# Shaping a minibinder against a Chitinophagaceae DUF4369 protein

A tryptophan sits among leucines and lysines on the last helix of our target, a DUF4369 domain-containing protein from Chitinophagaceae. The binding site runs from that helix across tyrosine-bearing loops to the helix at the other end of the chain.

Target sequence: MKKLAFLLVLTIASFAAKSQKVETIYFNLYVDSLKKGVYNYINVDGKLSSGSFLPLMADEVLFSSSSGKWEGNNLIIDTSSKVDSVVITAALKARPEVKKTVTIWVKKVEIIPVLKTEKELLDEWTKKGKKKN

Starting design, a 90-residue minibinder with four helices: DERRKLLIEMAREAKDEEERFELLQLALFIVAREFGLSEELKQRILEKAKENQLKVDFKNYSDEVIENRLLDIAFKILDSVEKEIEEEEQ

Backbone model:
């Protein structure tokens, strides 16, 4: 029930945003590289008729690529892959003529992210916020 | 509630992959509280997050969009871990 209620809230928010027509789409990625062996979340924005930008969900976008596999918005490149780059195409499912393509480089990165406790995160970021006042 | 406000601030201010991973961790902590997850499940979703890279630029999003996107990503990680657990129990 809690999971269903959580999903319902997300669905309602998406439905309300979808009352406007998506005129075009854009890849909105802060990093210019892909990492092998992980879920690379590929973010695509829709530009609405209002001029606002809204991130699109995987059930609204058809993804394809020159290499790798897809799980929703996530592109997975096998660790054995030798490709230097991936060409990614995203198209609106409802209007497939609205599409964009991007080429993203694949990097060999061995850095493993370090987990922090919730307390460490809250303390660190609260301190940053206070200093920026 | 205050964690959600911090999540939005972090999304706008995170400058590198380390801070964006911290952002993803906070989103997972929020989901863990909301659903009352066991410590075991909470630890599993945090470890699963190491397999995810948050590649979203939040600069031009509204607060509501930032929160909804991050919590959706965090929930998808939870859903993925729950499916793994189901497979292990078969």
């Amino acid at each position: 029930m809690k999971k269903l209620a959580f999903l319902l809230v997300l669905t309602i928010a998406s439905f309300a945003a979808k009352s406007q027509k998506v005129e075009t789409i854009y890849f909105n990625l802060y990093v210019d590289s892909l990492k092998k062996g992980v879920y690379n979340y590929i973010n695509v924005d829709g530009k609405l008729s209002s001029g606002s930008f809204l991130p699109l969900m995987a059930d609204e976008v058809l993804f394809s690529s020159s290499s790798g596999k897809w799980e929703g918005n996530n592109l997975i490149i096998d660790t054995s892959s030798k490709v230097d780059s991936v060409v990614i195409t995203a198209a609106l499912k409802a209007r497939p003529e609205v599409k964009k393509t991007v080429t993203i480089w694949v990097k060999k990165v061995e850095i493993i992210p370090v987990l922090k406790t919730e307390k460490e995160l809250l303390d660190e970021w609260t301190k940053k916020g206070k200093k920026k006042n | 509630d205050e964690r959600r406000k911090l999540l939005i601030e972090m999304a706008r201010e995170a400058k590198d992959e380390e801070e964006r991973f911290e952002l993803l961790q906070l989103a997972l902590f929020i989901v863990a509280r909301e659903f009352g997850l066991s410590e075991e499940l909470k630890q599993r979703i945090l470890e699963k997050a190491k397999e995810n890279q948050l590649k979203v630029d939040f600069k031009n999003y509204s607060d509501e969009v930032i929160e909804n996107r991050l919590l959706d990503i965090a929930f998808k990680i939870l859903d993925s871990v729950e499916k793994e657990i189901e497979e292990e129990e078969q």

Every structure and outcome here is a computational prediction, and none comes from an assay. Each step mutates the current lead, initially the starting design, and is judged against it.

## Step 1. Arg3Ile and Gln25Met

The Arg3Ile, Gln25Met mutant is predicted to bind about as well as the current lead. On the binder's first helix, Ile3 still rests against target Leu122 but gives up the salt bridge to Glu118. On the second, Met25 trades a hydrogen bond to the backbone of target Lys116 for packing against that residue. Added hydrophobic contact may offset the polar losses. Neither mutation is kept.

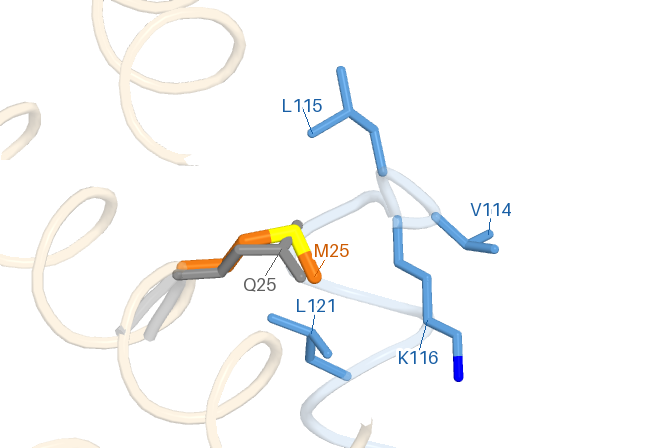
Gln25Met near target Leu115, Lys116 and Leu121, with the old side chain gray, the new one orange and target residues blue. Each close-up shows one of several predicted models, with close polar atoms joined by dashes; a bond that most other predictions lack is treated as absent in the text.

## Step 2. Glu13Thr

Here we examine Glu13Thr, and predicted binding is essentially unaffected. Glu13, on the first helix, forms a salt bridge with target Lys132, whereas the short, neutral threonine only grazes target Trp125. Ion pairs near a flexible chain end often contribute little, which may apply here. The lead stands.

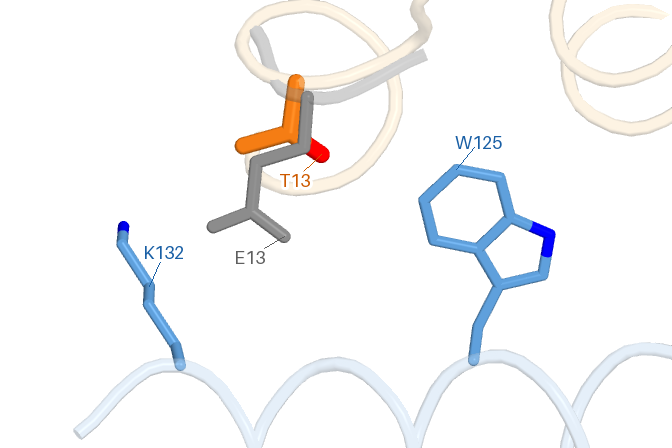
Glu13Thr beside target Trp125 and Lys132.

## Step 3. Tyr61Ala

What Tyr61Ala does to modelled binding is reduce it. Tyr61, in the loop before the binder's fourth helix, hydrogen-bonds to target Asn28, Asn43 and Asp45 and lies against Pro55. The alanine variant cannot be placed reliably on the target, so its contacts are unknown, but a methyl group could hardly replace both ring and hydroxyl. Tyrosine stays.

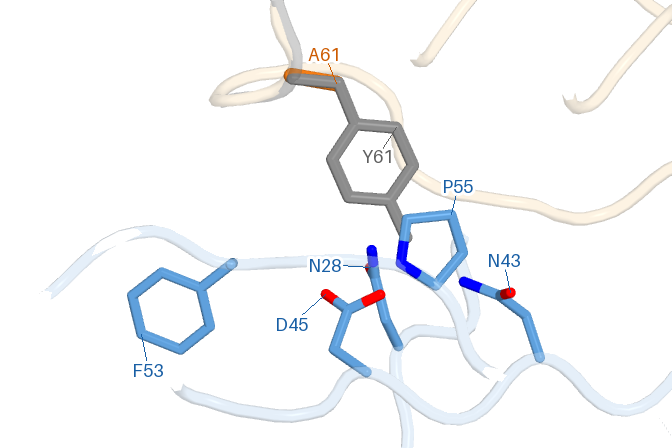
Tyr61Ala, overlaid on the earlier design's pose, with target Asn28, Asn43, Asp45 and Pro55.

## Step 4. Phe75Met

The Phe75Met substitution is roughly neutral for predicted affinity. From the fourth helix, methionine reaches the same target residues as phenylalanine: Lys3, Phe6 and Leu7. This patch apparently has no special need for an aromatic ring. The lead keeps Phe75.

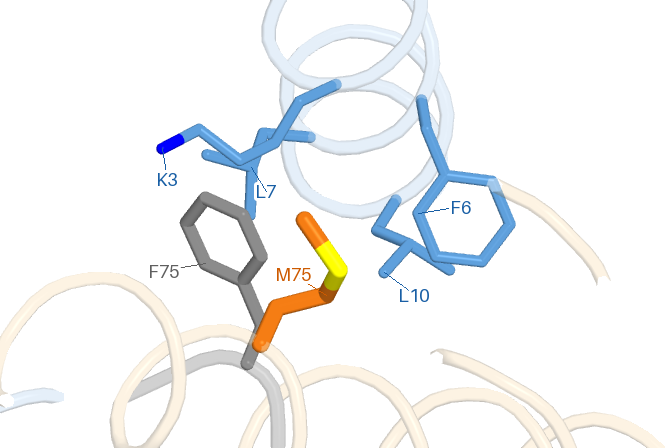
Phe75Met against target Lys3, Phe6 and Leu7.

## Step 5. Lys55Gln

The short version for Lys55Gln: better binding is predicted. In the binder's long loop, Lys55 pairs backbone to backbone with target Tyr30 and lies against Leu34 and Asn40. Gln55 keeps a hydrogen bond to the target's Ser33 backbone, but pairs with and packs against Tyr41 instead. Binder Arg20 also gains a salt bridge to target Asp32. A neutral amide may let the loop settle more comfortably near target Lys35. This variant becomes the current lead.

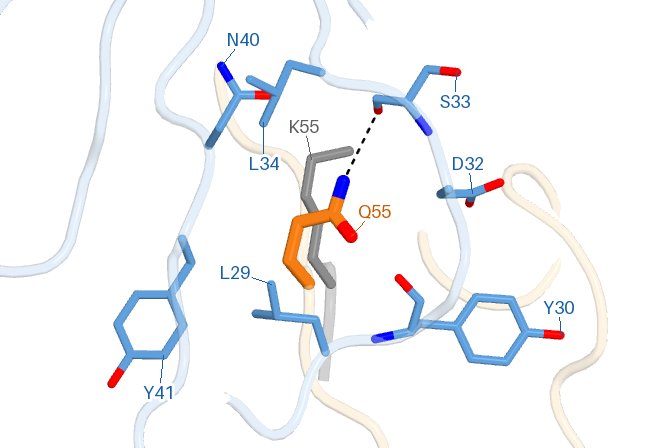
Lys55Gln among target Tyr30, Ser33, Leu34, Asn40 and Tyr41.

## Step 6. Leu26Val

The Leu26Val mutant is expected to bind much as the current lead does. Leu26, on the second helix, only brushes target Leu121 and Leu122, while valine sits against Leu121. Either aliphatic side chain seems adequate at the edge of this hydrophobic patch, and Leu26 remains.

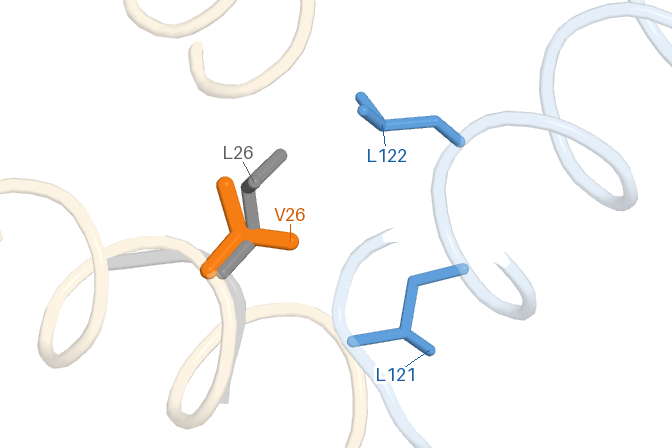
Leu26Val facing target Leu121 and Leu122.

## Step 7. Arg3Asn and Leu6Met

Here Arg3Asn and Leu6Met are tested together, leaving computed binding about the same. Asn3 replaces the salt bridge to target Glu118 with a hydrogen bond, and Met6 covers target Leu122 and Trp125 as leucine did. Taken with step 1, this suggests that position 3 need not be charged. Neither is adopted.

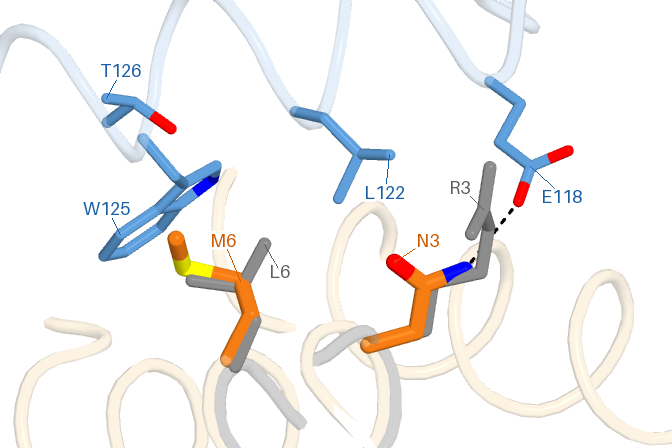
Arg3Asn and Leu6Met along target Glu118, Leu122 and Trp125.

## Step 8. Gln53Lys and Phe75Trp

The effect of Gln53Lys with Phe75Trp is to weaken predicted binding. In the long loop, Lys53 gains a salt bridge to target Asp32 but loses glutamine's hydrogen bond to the Ser33 backbone, and it brings a positive charge beside target Lys35. Binder Gln55 loses its backbone pairing with target Tyr41. The bulkier Trp75 keeps target Phe6 and Leu7 but loses Lys3. Either mutation could be responsible, and both are dropped.

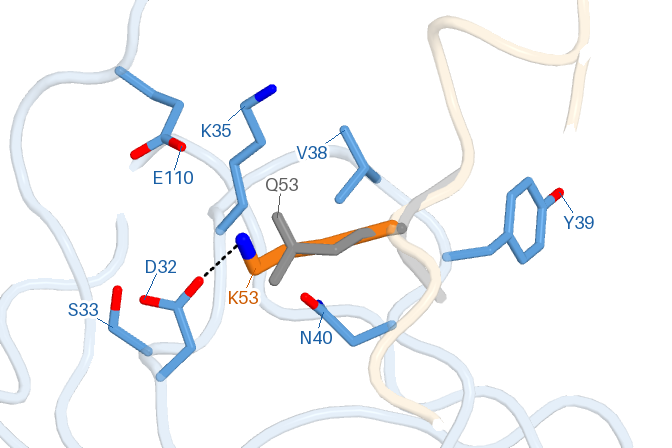
Gln53Lys near target Asp32, Ser33, Lys35 and Tyr39.

## Step 9. Gln53Asn and Arg69His

The Gln53Asn and Arg69His substitutions greatly enhance predicted affinity. Asn53 preserves backbone pairing with target Tyr39 and Tyr41, and its shorter amide now packs against and hydrogen-bonds to target Asn40. On the fourth helix, His69 lies against target Tyr41 and Pro55 as arginine did, but its hydrogen bond goes to Asn43 rather than Tyr41.

Compact polar side chains plausibly fit this surface with less loss of flexibility, though the credit cannot be divided. Binder Gln55 loses its pairing with target Tyr41 here too, so that bond seems dispensable. Both mutations enter the current lead.

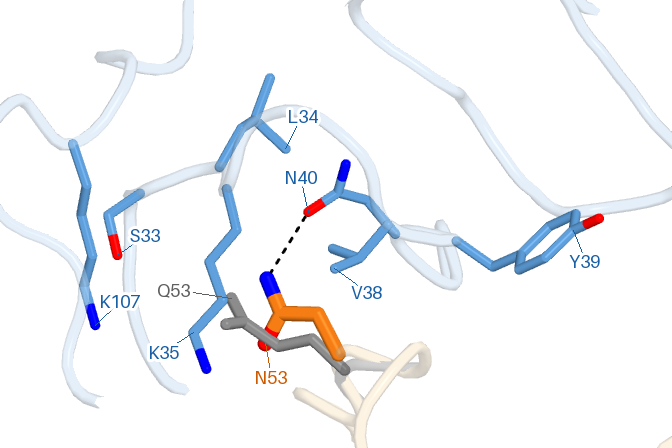
Gln53Asn with target Ser33, Lys35, Tyr39 and Asn40.

## Step 10. Asp57Asn and Phe75Lys

In brief, Asp57Asn with Phe75Lys likely brings no change in predicted binding. Loop residue Asn57 keeps the backbone hydrogen bond to target Asn28 but no longer rests on Tyr30. Lys75 makes no lasting contact, abandoning the target's first helix. That patch may contribute little, unless the two mutations offset each other. The lead is unchanged.

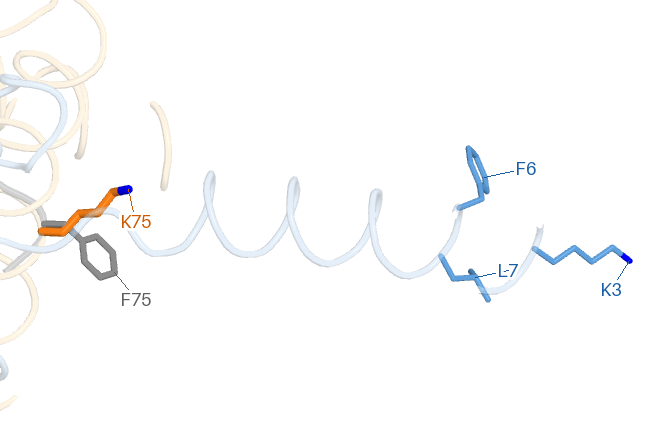
Phe75Lys opposite target Lys3, Phe6 and Leu7.

## Step 11. Asp57Asn and Asn60Lys

The Asp57Asn, Asn60Lys mutant is predicted to bind more avidly than the current lead. Asn57 behaves as in step 10. Further along the loop, Asn60 had no consistent partner, whereas Lys60 forms a salt bridge with target Asp45 and lies against target Phe53.

Lysine suits that pair, offering a charged tip to the acid and a hydrocarbon stem to the ring. It is the likelier source of the gain, although neither mutation is tested alone. Both are carried forward.

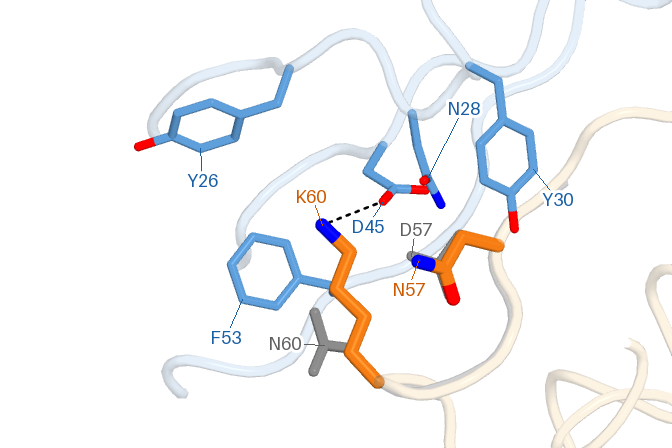
Asp57Asn and Asn60Lys near target Asn28, Tyr30, Asp45 and Phe53.

## Step 12. Glu19Trp and Tyr61Phe

Here we examine Glu19Trp with Tyr61Phe, and modelled binding is sharply diminished. On the second helix, Trp19 packs against target Trp125 and Lys132 but forfeits the salt bridge to Lys128. Phe61 keeps its ring against target Asp45, Phe53 and Pro55, yet without a hydroxyl it loses the hydrogen bonds to Asn28, Asn43 and Asp45. Step 3 makes position 61 a natural suspect, but Trp19 may share the blame. Both are discarded.

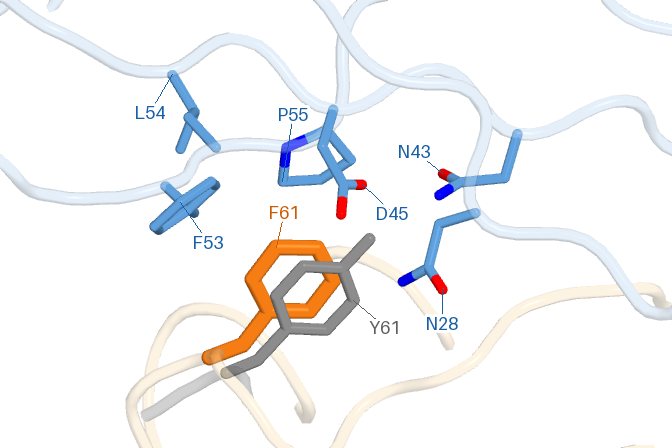
Tyr61Phe among target Asn28, Asn43, Asp45, Phe53 and Pro55.

## Step 13. Lys76Asn

What Lys76Asn does to predicted binding is essentially nothing. Lys76, on the fourth helix, only skims target Met57, and asparagine finds no stable partner. The position appears peripheral, and lysine stays.

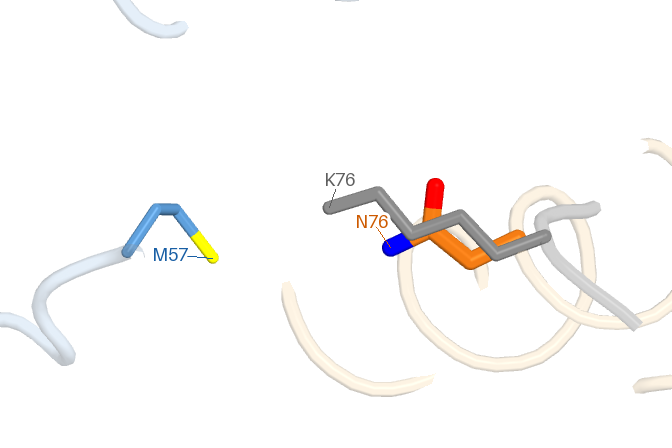
Lys76Asn near target Met57.

## Step 14. Leu46Pro

The Leu46Pro substitution greatly reduces predicted affinity. Proline still touches target Leu115, as leucine did, but the binder shifts on the target. Binder Arg3 loses target Glu118 and Leu122, and binder Leu6 also leaves Leu122, while the second helix picks up contacts nearby. Proline lacks the backbone NH that a helix needs, so it probably distorts the third helix, where it sits. Leu46 is retained.

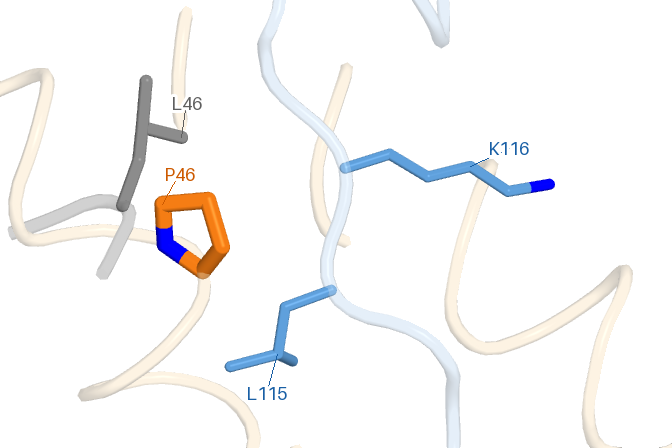
Leu46Pro beside target Leu115 and Lys116, with the old binder overlaid on the new pose.

## Step 15. Asn53Glu

The short version for Asn53Glu: much worse binding is predicted. Glu53 keeps the backbone pairing with target Tyr39 and Tyr41 and even adds a salt bridge to Lys35. However, it loses asparagine's hydrogen bonds to target Asn40 and the Ser33 backbone, and binder Gln55 slips off target Tyr30 and Ser33. An amide can donate hydrogen bonds and a carboxylate cannot, which may matter more here than charge pairing. Asn53 stays.

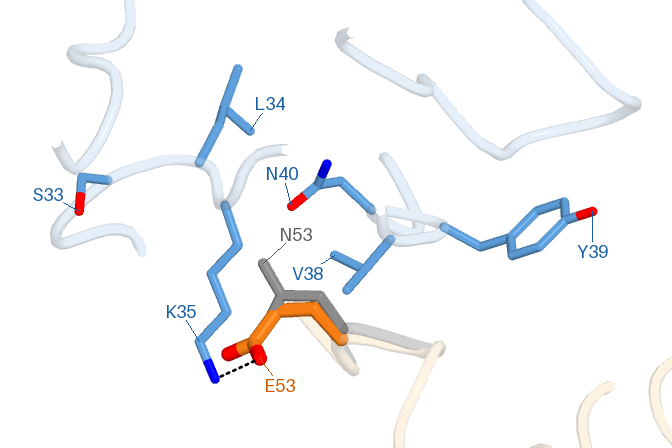
Asn53Glu with target Ser33, Lys35, Tyr39 and Asn40.

## Step 16. Arg20Leu

The Arg20Leu mutant is expected to bind on a par with the current lead. On the second helix, leucine loses arginine's hydrogen bond to target Tyr30 but still packs against it, which seems sufficient. Binder Asn53 also loses its bond to target Ser33, hinting that Asn40 is its more important partner. The mutation is not kept.

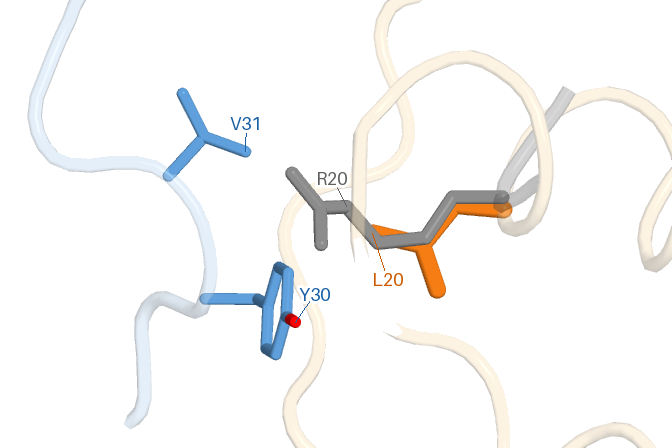
Arg20Leu next to target Tyr30 and Val31.

## Step 17. His69Pro

Here His69Pro is tested, and predicted binding falls steeply. His69 lies against target Tyr41 and Pro55 and hydrogen-bonds to Asn43, while the proline variant yields no trustworthy binding arrangement. Proline removes the imidazole and probably disrupts the fourth helix, and we cannot separate those effects. Histidine remains.

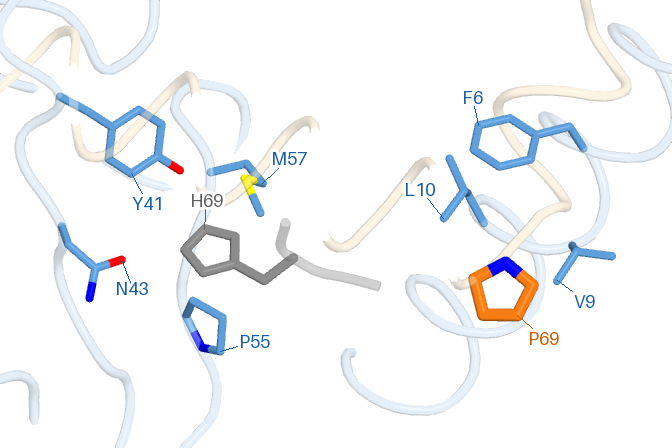
His69Pro, overlaid on the earlier design's pose, with target Tyr41, Asn43 and Pro55.

## Step 18. Phe21His

What Phe21His does to computed binding is improve it. On the second helix, Phe21 covers target Pro113 and Leu115, while histidine keeps only Pro113. Binder Leu46 and Glu47 also lose target Leu115, but binder Gln25 gains a hydrogen bond to the target's Val114 backbone, and binder Glu17 reaches target Lys107. The smaller ring may let the helix reseat, though these mixed changes do not clearly explain the gain. This variant becomes the current lead.

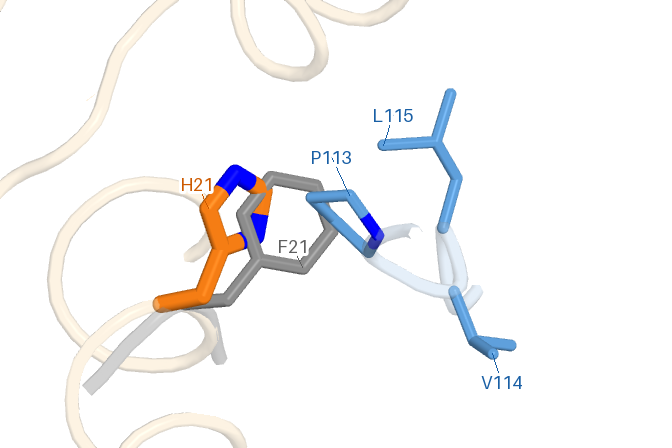
Phe21His beside target Pro113, Val114 and Leu115.

## The final design

The best design overall carries Phe21His, Gln53Asn, Lys55Gln, Asp57Asn, Asn60Lys and Arg69His. It is predicted to bind far better than the starting design, with a confidently modelled interface.

Final sequence: DERRKLLIEMAREAKDEEERHELLQLALFIVAREFGLSEELKQRILEKAKENNLQVNFKKYSDEVIENHLLDIAFKILDSVEKEIEEEEQ

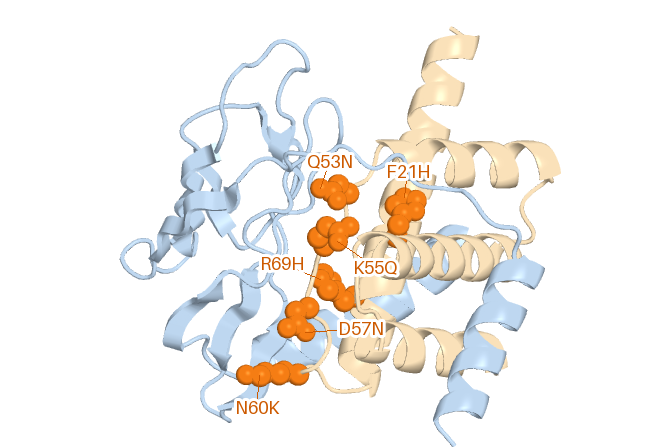
The final complex, with the target pale blue, the binder pale orange and side chains that differ from the start as orange spheres.

## What this target wants from a binder

The predictions favor a close polar fit from the binder's long loop and fourth helix. They favor asparagine at binder position 53, hydrogen-bonded to target Asn40 while its backbone pairs with Tyr39 and Tyr41, and glutamine over lysine at 55. Position 61 does best with tyrosine, its ring on target Pro55 and its hydroxyl among Asn28, Asn43 and Asp45. Histidine at 69 fits against target Tyr41, Asn43 and Pro55. Lysine at 60, alongside Asn57, also appears helpful, although its salt bridge to target Asp45 does not persist in the final model.

On the target's last helix, Leu121, Leu122 and Trp125 are covered by binder Leu6, Met10 and Phe29, with charged residues around them. Near target Pro113, the predictions prefer histidine to phenylalanine at binder position 21. Binder positions 3, 13, 20, 26 and 76 tolerate the replacements tried, and 75 accepts methionine.

The predictions argue against proline at helical positions 46 and 69, against stripping down Tyr61, and against a charged residue at 53, most clearly glutamate. A new salt bridge there does not appear to repay the loss of a well-placed amide.